Client: My target is a (2Fe-2S) ferredoxin domain-containing protein from Sphingomonadaceae: MAPQLKRVPSAWTGAVLVCGKCSKKLDGGFGKKGRAPLARMLRKIMGLKKGRKATLGVVETRCLGLCPRDAVAMIDGRAPGTWLVVPRGADVVELAARLEQERSGGAGPVDAS

The starting design is a 63-residue minibinder: SHDEMQRAADEAMDIVEELIKNGNRDARDIANRVAERFSDLSPERLSMLAHVAYAYAVVVLRQ

How does it sit?

Consultant: Its first and third helices form most of the interface. The first runs along target Val59 to Arg62, with binder Asp14 and Glu17 forming salt bridges to that arginine. The third covers target Trp12, Leu17, Val59, Leu64 and Pro80. All structures and outcomes here are computed predictions, and no binding has been measured.

Client: The first step changes binder Gln6 to Asp and Asp14 to Gly. What happens?

Consultant: Predicted binding is weaker. Gln6 lies against target Glu60 and hydrogen-bonds to its backbone, whereas Asp pairs with target Arg43. Gly14 gives up the salt bridge to target Arg62, though binder Asp10 gains one. The new charge pairs apparently don't cover the losses.

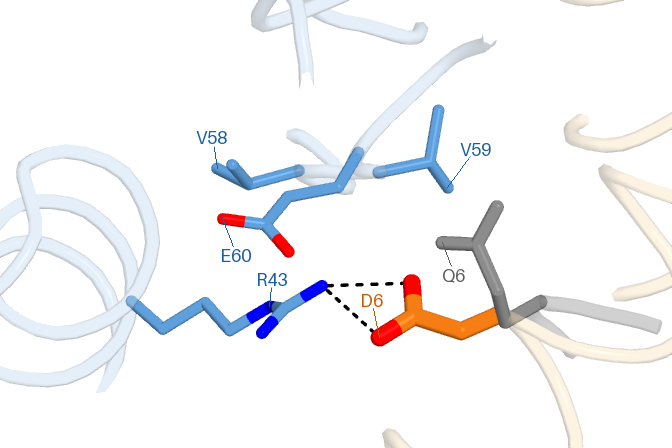
Gln6 to Asp near target Arg43 and Glu60, with the old side chain gray, the new one orange and target residues blue. Throughout, dashed lines are the polar contacts of just the one model drawn; the description keeps to bonds found in a majority of the models.

Client: What about Glu18 to Arg with Glu36 to Ala?

Consultant: Predicted affinity is essentially unchanged. Neither position holds a lasting contact with the target, before or after.

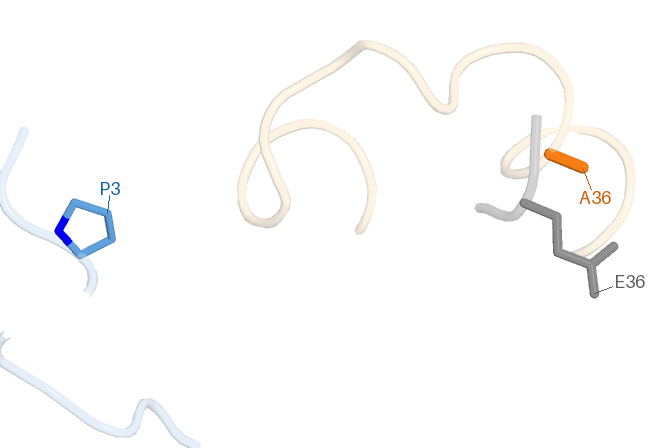
Glu36 to Ala, shown with target Pro3.

Client: And His51 to Trp with Tyr56 to Asp, in the third helix?

Consultant: The modelled interaction gets weaker. Trp51 spreads over target Trp12, Gly14 and Gly77 but lacks histidine's hydrogen bond to the backbone of target Thr13. Asp56 loses tyrosine's contact with target Arg62 and only grazes target Leu17. Either substitution could be responsible.

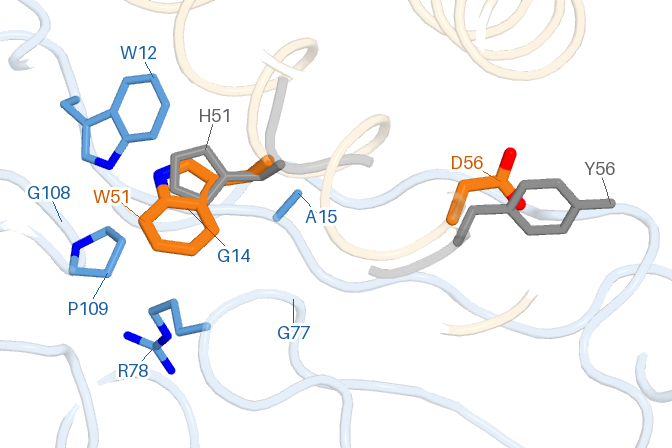
His51 to Trp and Tyr56 to Asp, with target Trp12, Gly14, Gly77 and Arg78.

Client: Met13 to Asp with Tyr56 to Glu?

Consultant: Predicted affinity falls sharply. Met13 rests against target Thr61 and Arg62, and Tyr56 against the same arginine. With both acidic, the binder has no reliable placement, perhaps because partly buried carboxylates shed water at too high a cost.

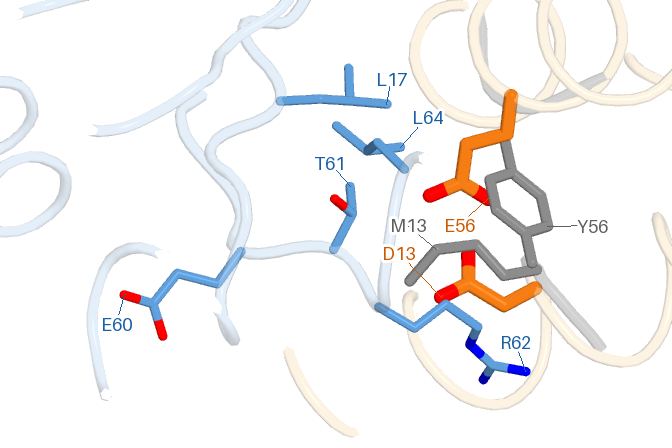
Met13 to Asp and Tyr56 to Glu, overlaid on the earlier pose near target Thr61 and Arg62.

Client: How do Gln6 to Asn and binder Arg62 to Ser fare?

Consultant: They are expected to hurt. The shorter Asn keeps the hydrogen bond to target Glu60 but no longer nestles against it, and binder Ala9 loses target Val59. Ser62 gives up arginine's light touch on target Pro80, Gly81 and Trp83.

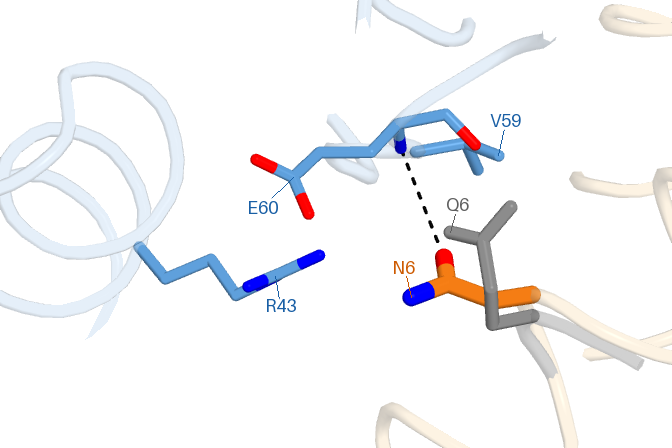
Gln6 to Asn beside target Arg43, Val59 and Glu60.

Client: Met48 to His with Tyr54 to Ile?

Consultant: This pair is computed to be unfavorable. His48 reaches target Ser10 and Trp12 but leaves target Val59, which methionine covers. Ile54 loses the ring's contact with target Pro80. The lost nonpolar contact may outweigh the new hydrogen bond to the serine.

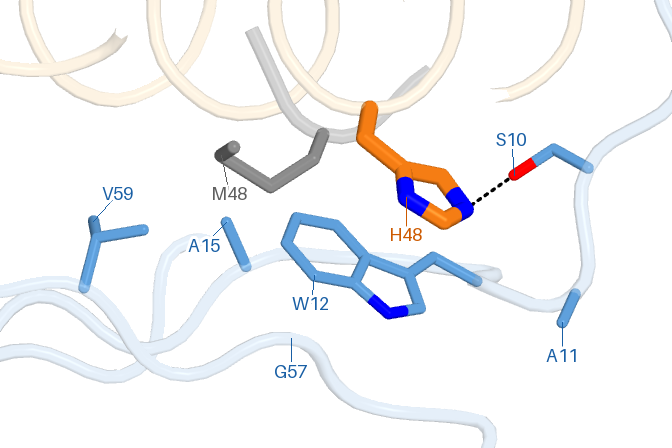
Met48 to His among target Ser10, Trp12 and Val59.

Client: Glu44 to Gln with Ala55 to Asn?

Consultant: Predicted binding is much weaker. In the working design, Glu44 leans on target Trp12 and Ala55 on target Leu17; the variant's position is uncertain. A larger, polar amide facing leucine is the likelier problem, though this step cannot separate the two.

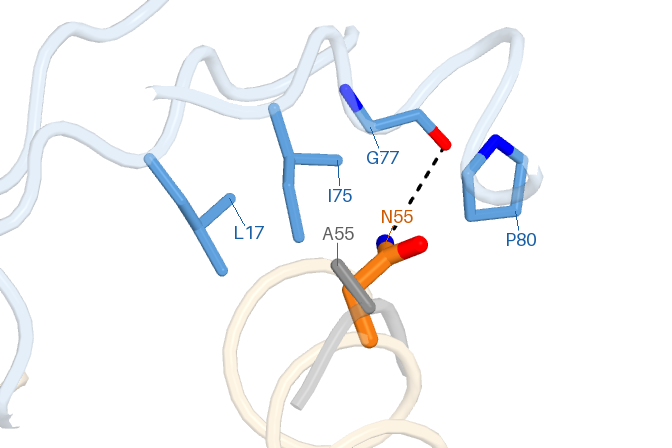
Ala55 to Asn near target Leu17, Ile75, Gly77 and Pro80.

Client: Gln6 to Ala with binder Val59 to His?

Consultant: The modelled interaction gets far weaker, and no dependable arrangement emerges. Alanine cannot make glutamine's hydrogen bond to target Glu60, and a polar ring probably suits target Leu64 less well than valine does.

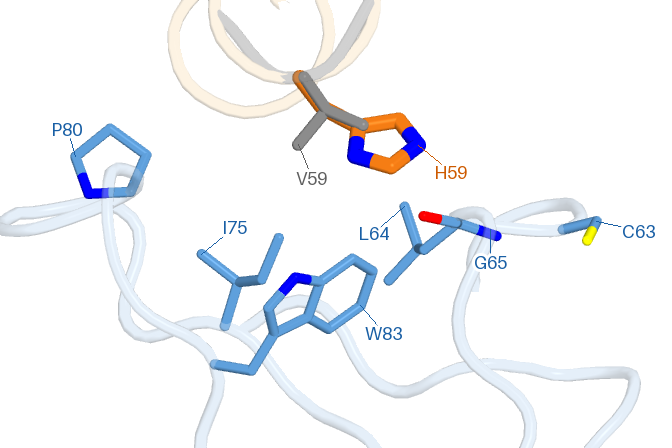
Binder Val59 to His, overlaid on the earlier pose near target Leu64, Ile75 and Trp83.

Client: Ser39 to Ala in a loop, with Pro43 to Ile early in the third helix?

Consultant: Predicted affinity falls. Position 39 is off the interface either way, and only proline's faint contact with target Val8 disappears. The contacts don't explain this result.

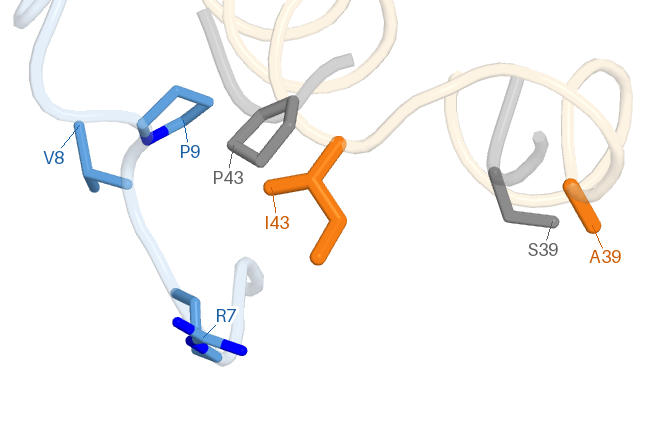
Pro43 to Ile and Ser39 to Ala, with target Arg7, Val8 and Pro9.

Client: Tyr54 to Phe with binder Arg62 to Lys?

Consultant: Predicted binding stays about level. Phe still lies against target Pro80, suggesting the hydroxyl is dispensable, and Lys brushes target Gly81 much as Arg does.

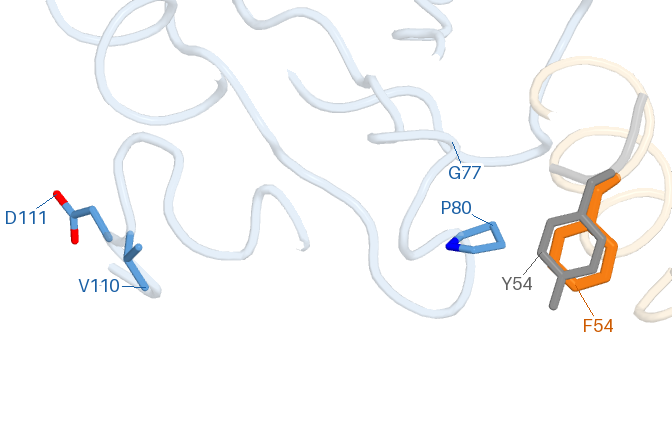
Tyr54 to Phe beside target Gly77 and Pro80.

Client: Asn32 to His in the second helix, with Pro43 to Phe?

Consultant: That is expected to hurt. His32 loses asparagine's contact with target Leu5, while Phe43 finds target Ala11. Both steps replacing Pro43 fare worse, so proline may help shape the start of its helix, though neither isolates it.

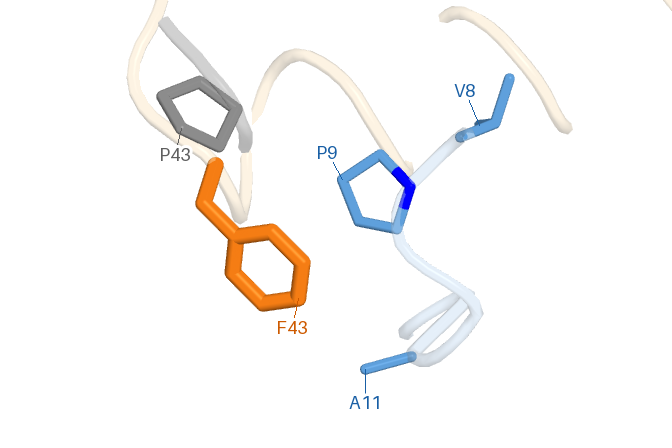
Pro43 to Phe near target Val8, Pro9 and Ala11.

Client: Ala55 to Asn with binder Val59 to Ala?

Consultant: Predicted binding is weaker. The original residues meet target Leu17 and Leu64 respectively, and the variant cannot be placed with confidence. Asn55 again looks poorly suited to nonpolar surroundings, but shrinking the valine may contribute.

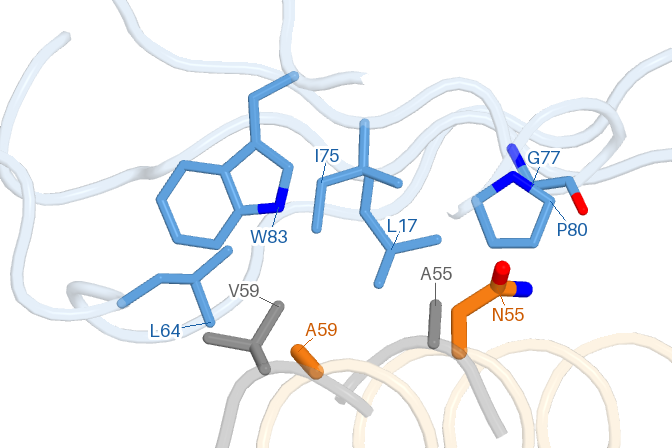
Ala55 to Asn and binder Val59 to Ala, with target Leu17, Leu64 and Ile75.

Client: Met13 to Gln with Val16 to Ile, in the first helix?

Consultant: Predicted affinity rises. Gln13 keeps methionine's contacts with target Thr61 and Arg62 and adds a hydrogen bond to that arginine's backbone. Binder Tyr56 gains target Thr61, although binder Asp10 and His51 lose hydrogen bonds. Ile16 stays off the target, so glutamine is the likelier contributor. Both substitutions enter the working design.

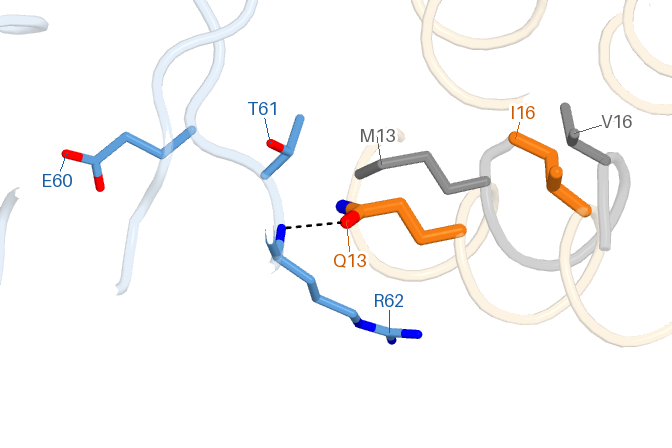
Met13 to Gln and Val16 to Ile, with target Glu60, Thr61 and Arg62.

Client: On that design, Ala8 to Leu with Asn24 to Ala?

Consultant: The pair is computed to be favorable, and both are kept. Neither position engages the target before or after. Binder Glu44 settles against target Trp12, but the contacts offer no direct explanation.

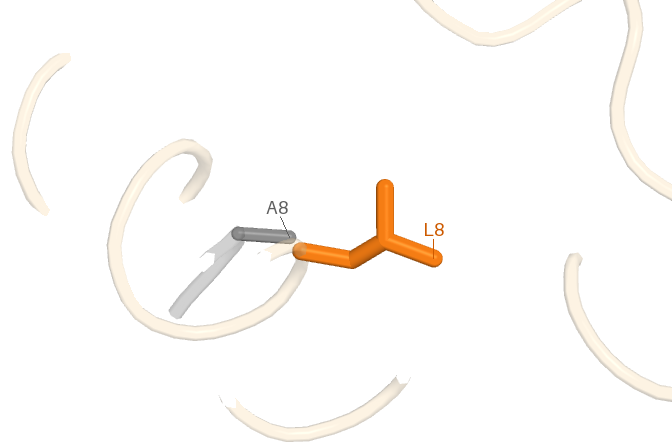
Ala8 to Leu, with no target residue close enough to draw.

Client: Ala50 to Gly with Ala55 to Pro?

Consultant: The modelled interaction gets stronger, and both join the working design. Pro55 keeps alanine's contacts with target Leu17 and Gly77 and adds target Pro80, while Gly50 lets go of target Leu5. The binder shifts: its Met5 meets target Trp12, its His51 hydrogen-bonds to that residue's backbone, and its Val52 reaches target Leu17. Binder Asn32 and Glu44 lose target Leu5 and Trp12 respectively. Proline and glycine usually disturb helices, but here they may allow a closer fit.

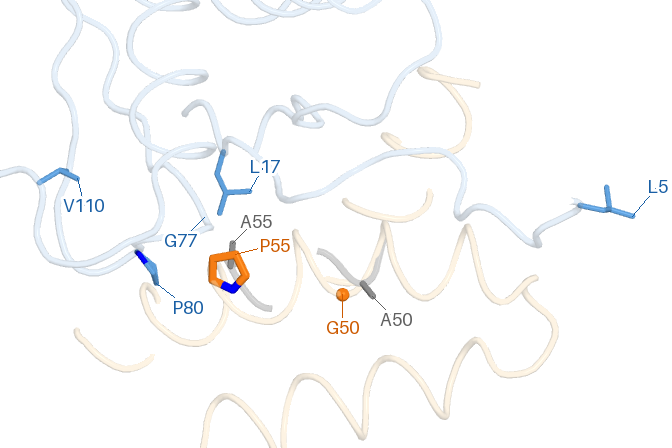
Ala55 to Pro and Ala50 to Gly, with target Leu5, Leu17, Gly77 and Pro80.

Client: Tyr56 to His with binder Arg62 to Lys?

Consultant: Predicted binding is much weaker. Tyr56 presses against target Thr61, which the smaller His only skims. Binder Arg62 now hydrogen-bonds to the backbone of target Pro80 and rests on target Gly81; Lys loses that bond. Its earlier tolerance belongs to a design without the bond, so either substitution could matter here.

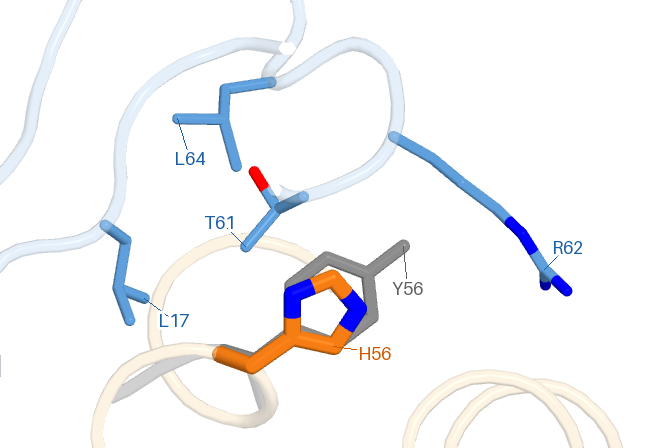
Tyr56 to His near target Leu17, Thr61, Arg62 and Leu64.

Client: Gln13 to Glu with binder Arg62 to Glu?

Consultant: Predicted affinity falls steeply. Glu13 stays against target Thr61 and Arg62 but trades the backbone hydrogen bond for a salt bridge. Binder Glu62 loses target Pro80 and Gly81 altogether. A carboxylate cannot donate to a backbone carbonyl, which may matter at both sites.

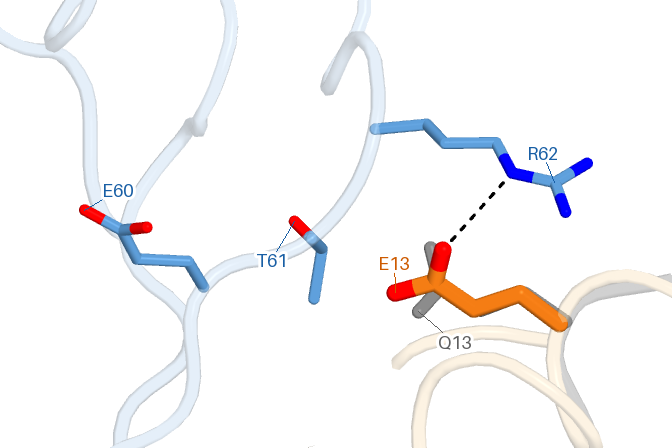
Gln13 to Glu beside target Glu60, Thr61 and Arg62.

Client: Asp14 to Arg with Met48 to Arg?

Consultant: Predicted binding hardly moves, so the working design stays. Arg48 lies against target Trp12 as methionine does. Arg14 replaces a salt bridge with a like charge near target Arg62, so that bridge may matter little, unless Arg48 compensates.

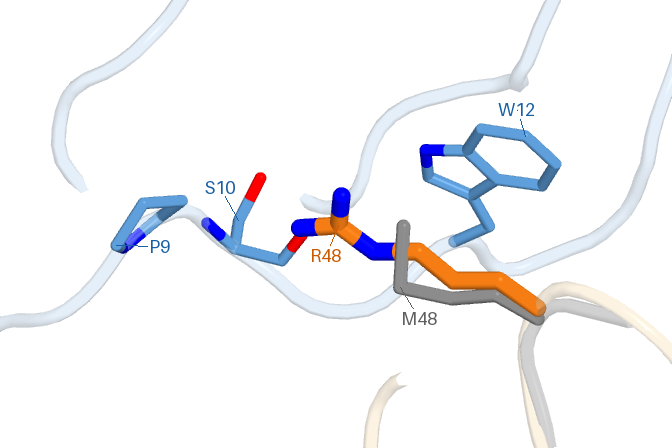
Met48 to Arg near target Pro9, Ser10 and Trp12.

Client: Which design is best overall?

Consultant: The one carrying Ala8 to Leu, Met13 to Gln, Val16 to Ile, Asn24 to Ala, Ala50 to Gly and Ala55 to Pro. Its predicted binding is far stronger than the start's, with a confidently modelled interface: SHDEMQRLADEAQDIIEELIKNGARDARDIANRVAERFSDLSPERLSMLGHVAYPYAVVVLRQ

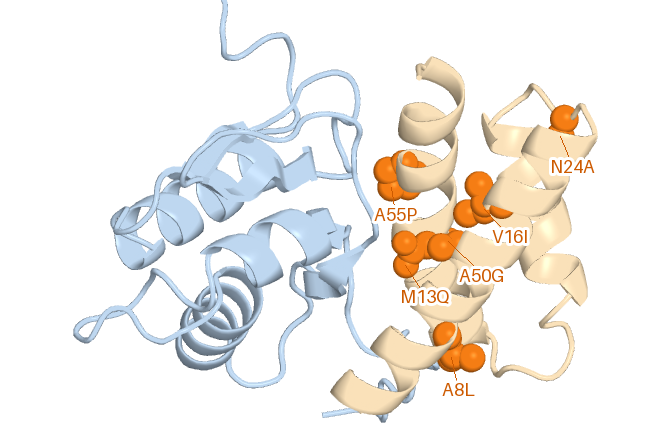
The final complex, with the target pale blue, the binder pale orange and side chains that differ from the start as orange spheres.

Client: So what does this target want from a binder?

Consultant: The predictions favor nonpolar side chains over target Leu17, Leu64, Ile75 and Pro80, supplied by binder Val52, a compact Pro55, Val58 and Val59. They also favor hydrogen bonds to the target's backbone: binder Gln6 to target Glu60, Gln13 to target Arg62, His51 to target Trp12, and binder Arg62 to target Pro80. A large aromatic such as binder Tyr56 suits target Thr61, and a long side chain at binder position 48 suits target Trp12. Binder Asp14 and Glu17 pair with target Arg62, but extra salt bridges bring no evident gain.

The predictions disfavor acids at binder positions 13, 56 and 62, histidine at 56 or 59, asparagine at 55, shortening Gln6 and replacing Pro43. Every step pairs two substitutions, so each of these preferences remains an inference.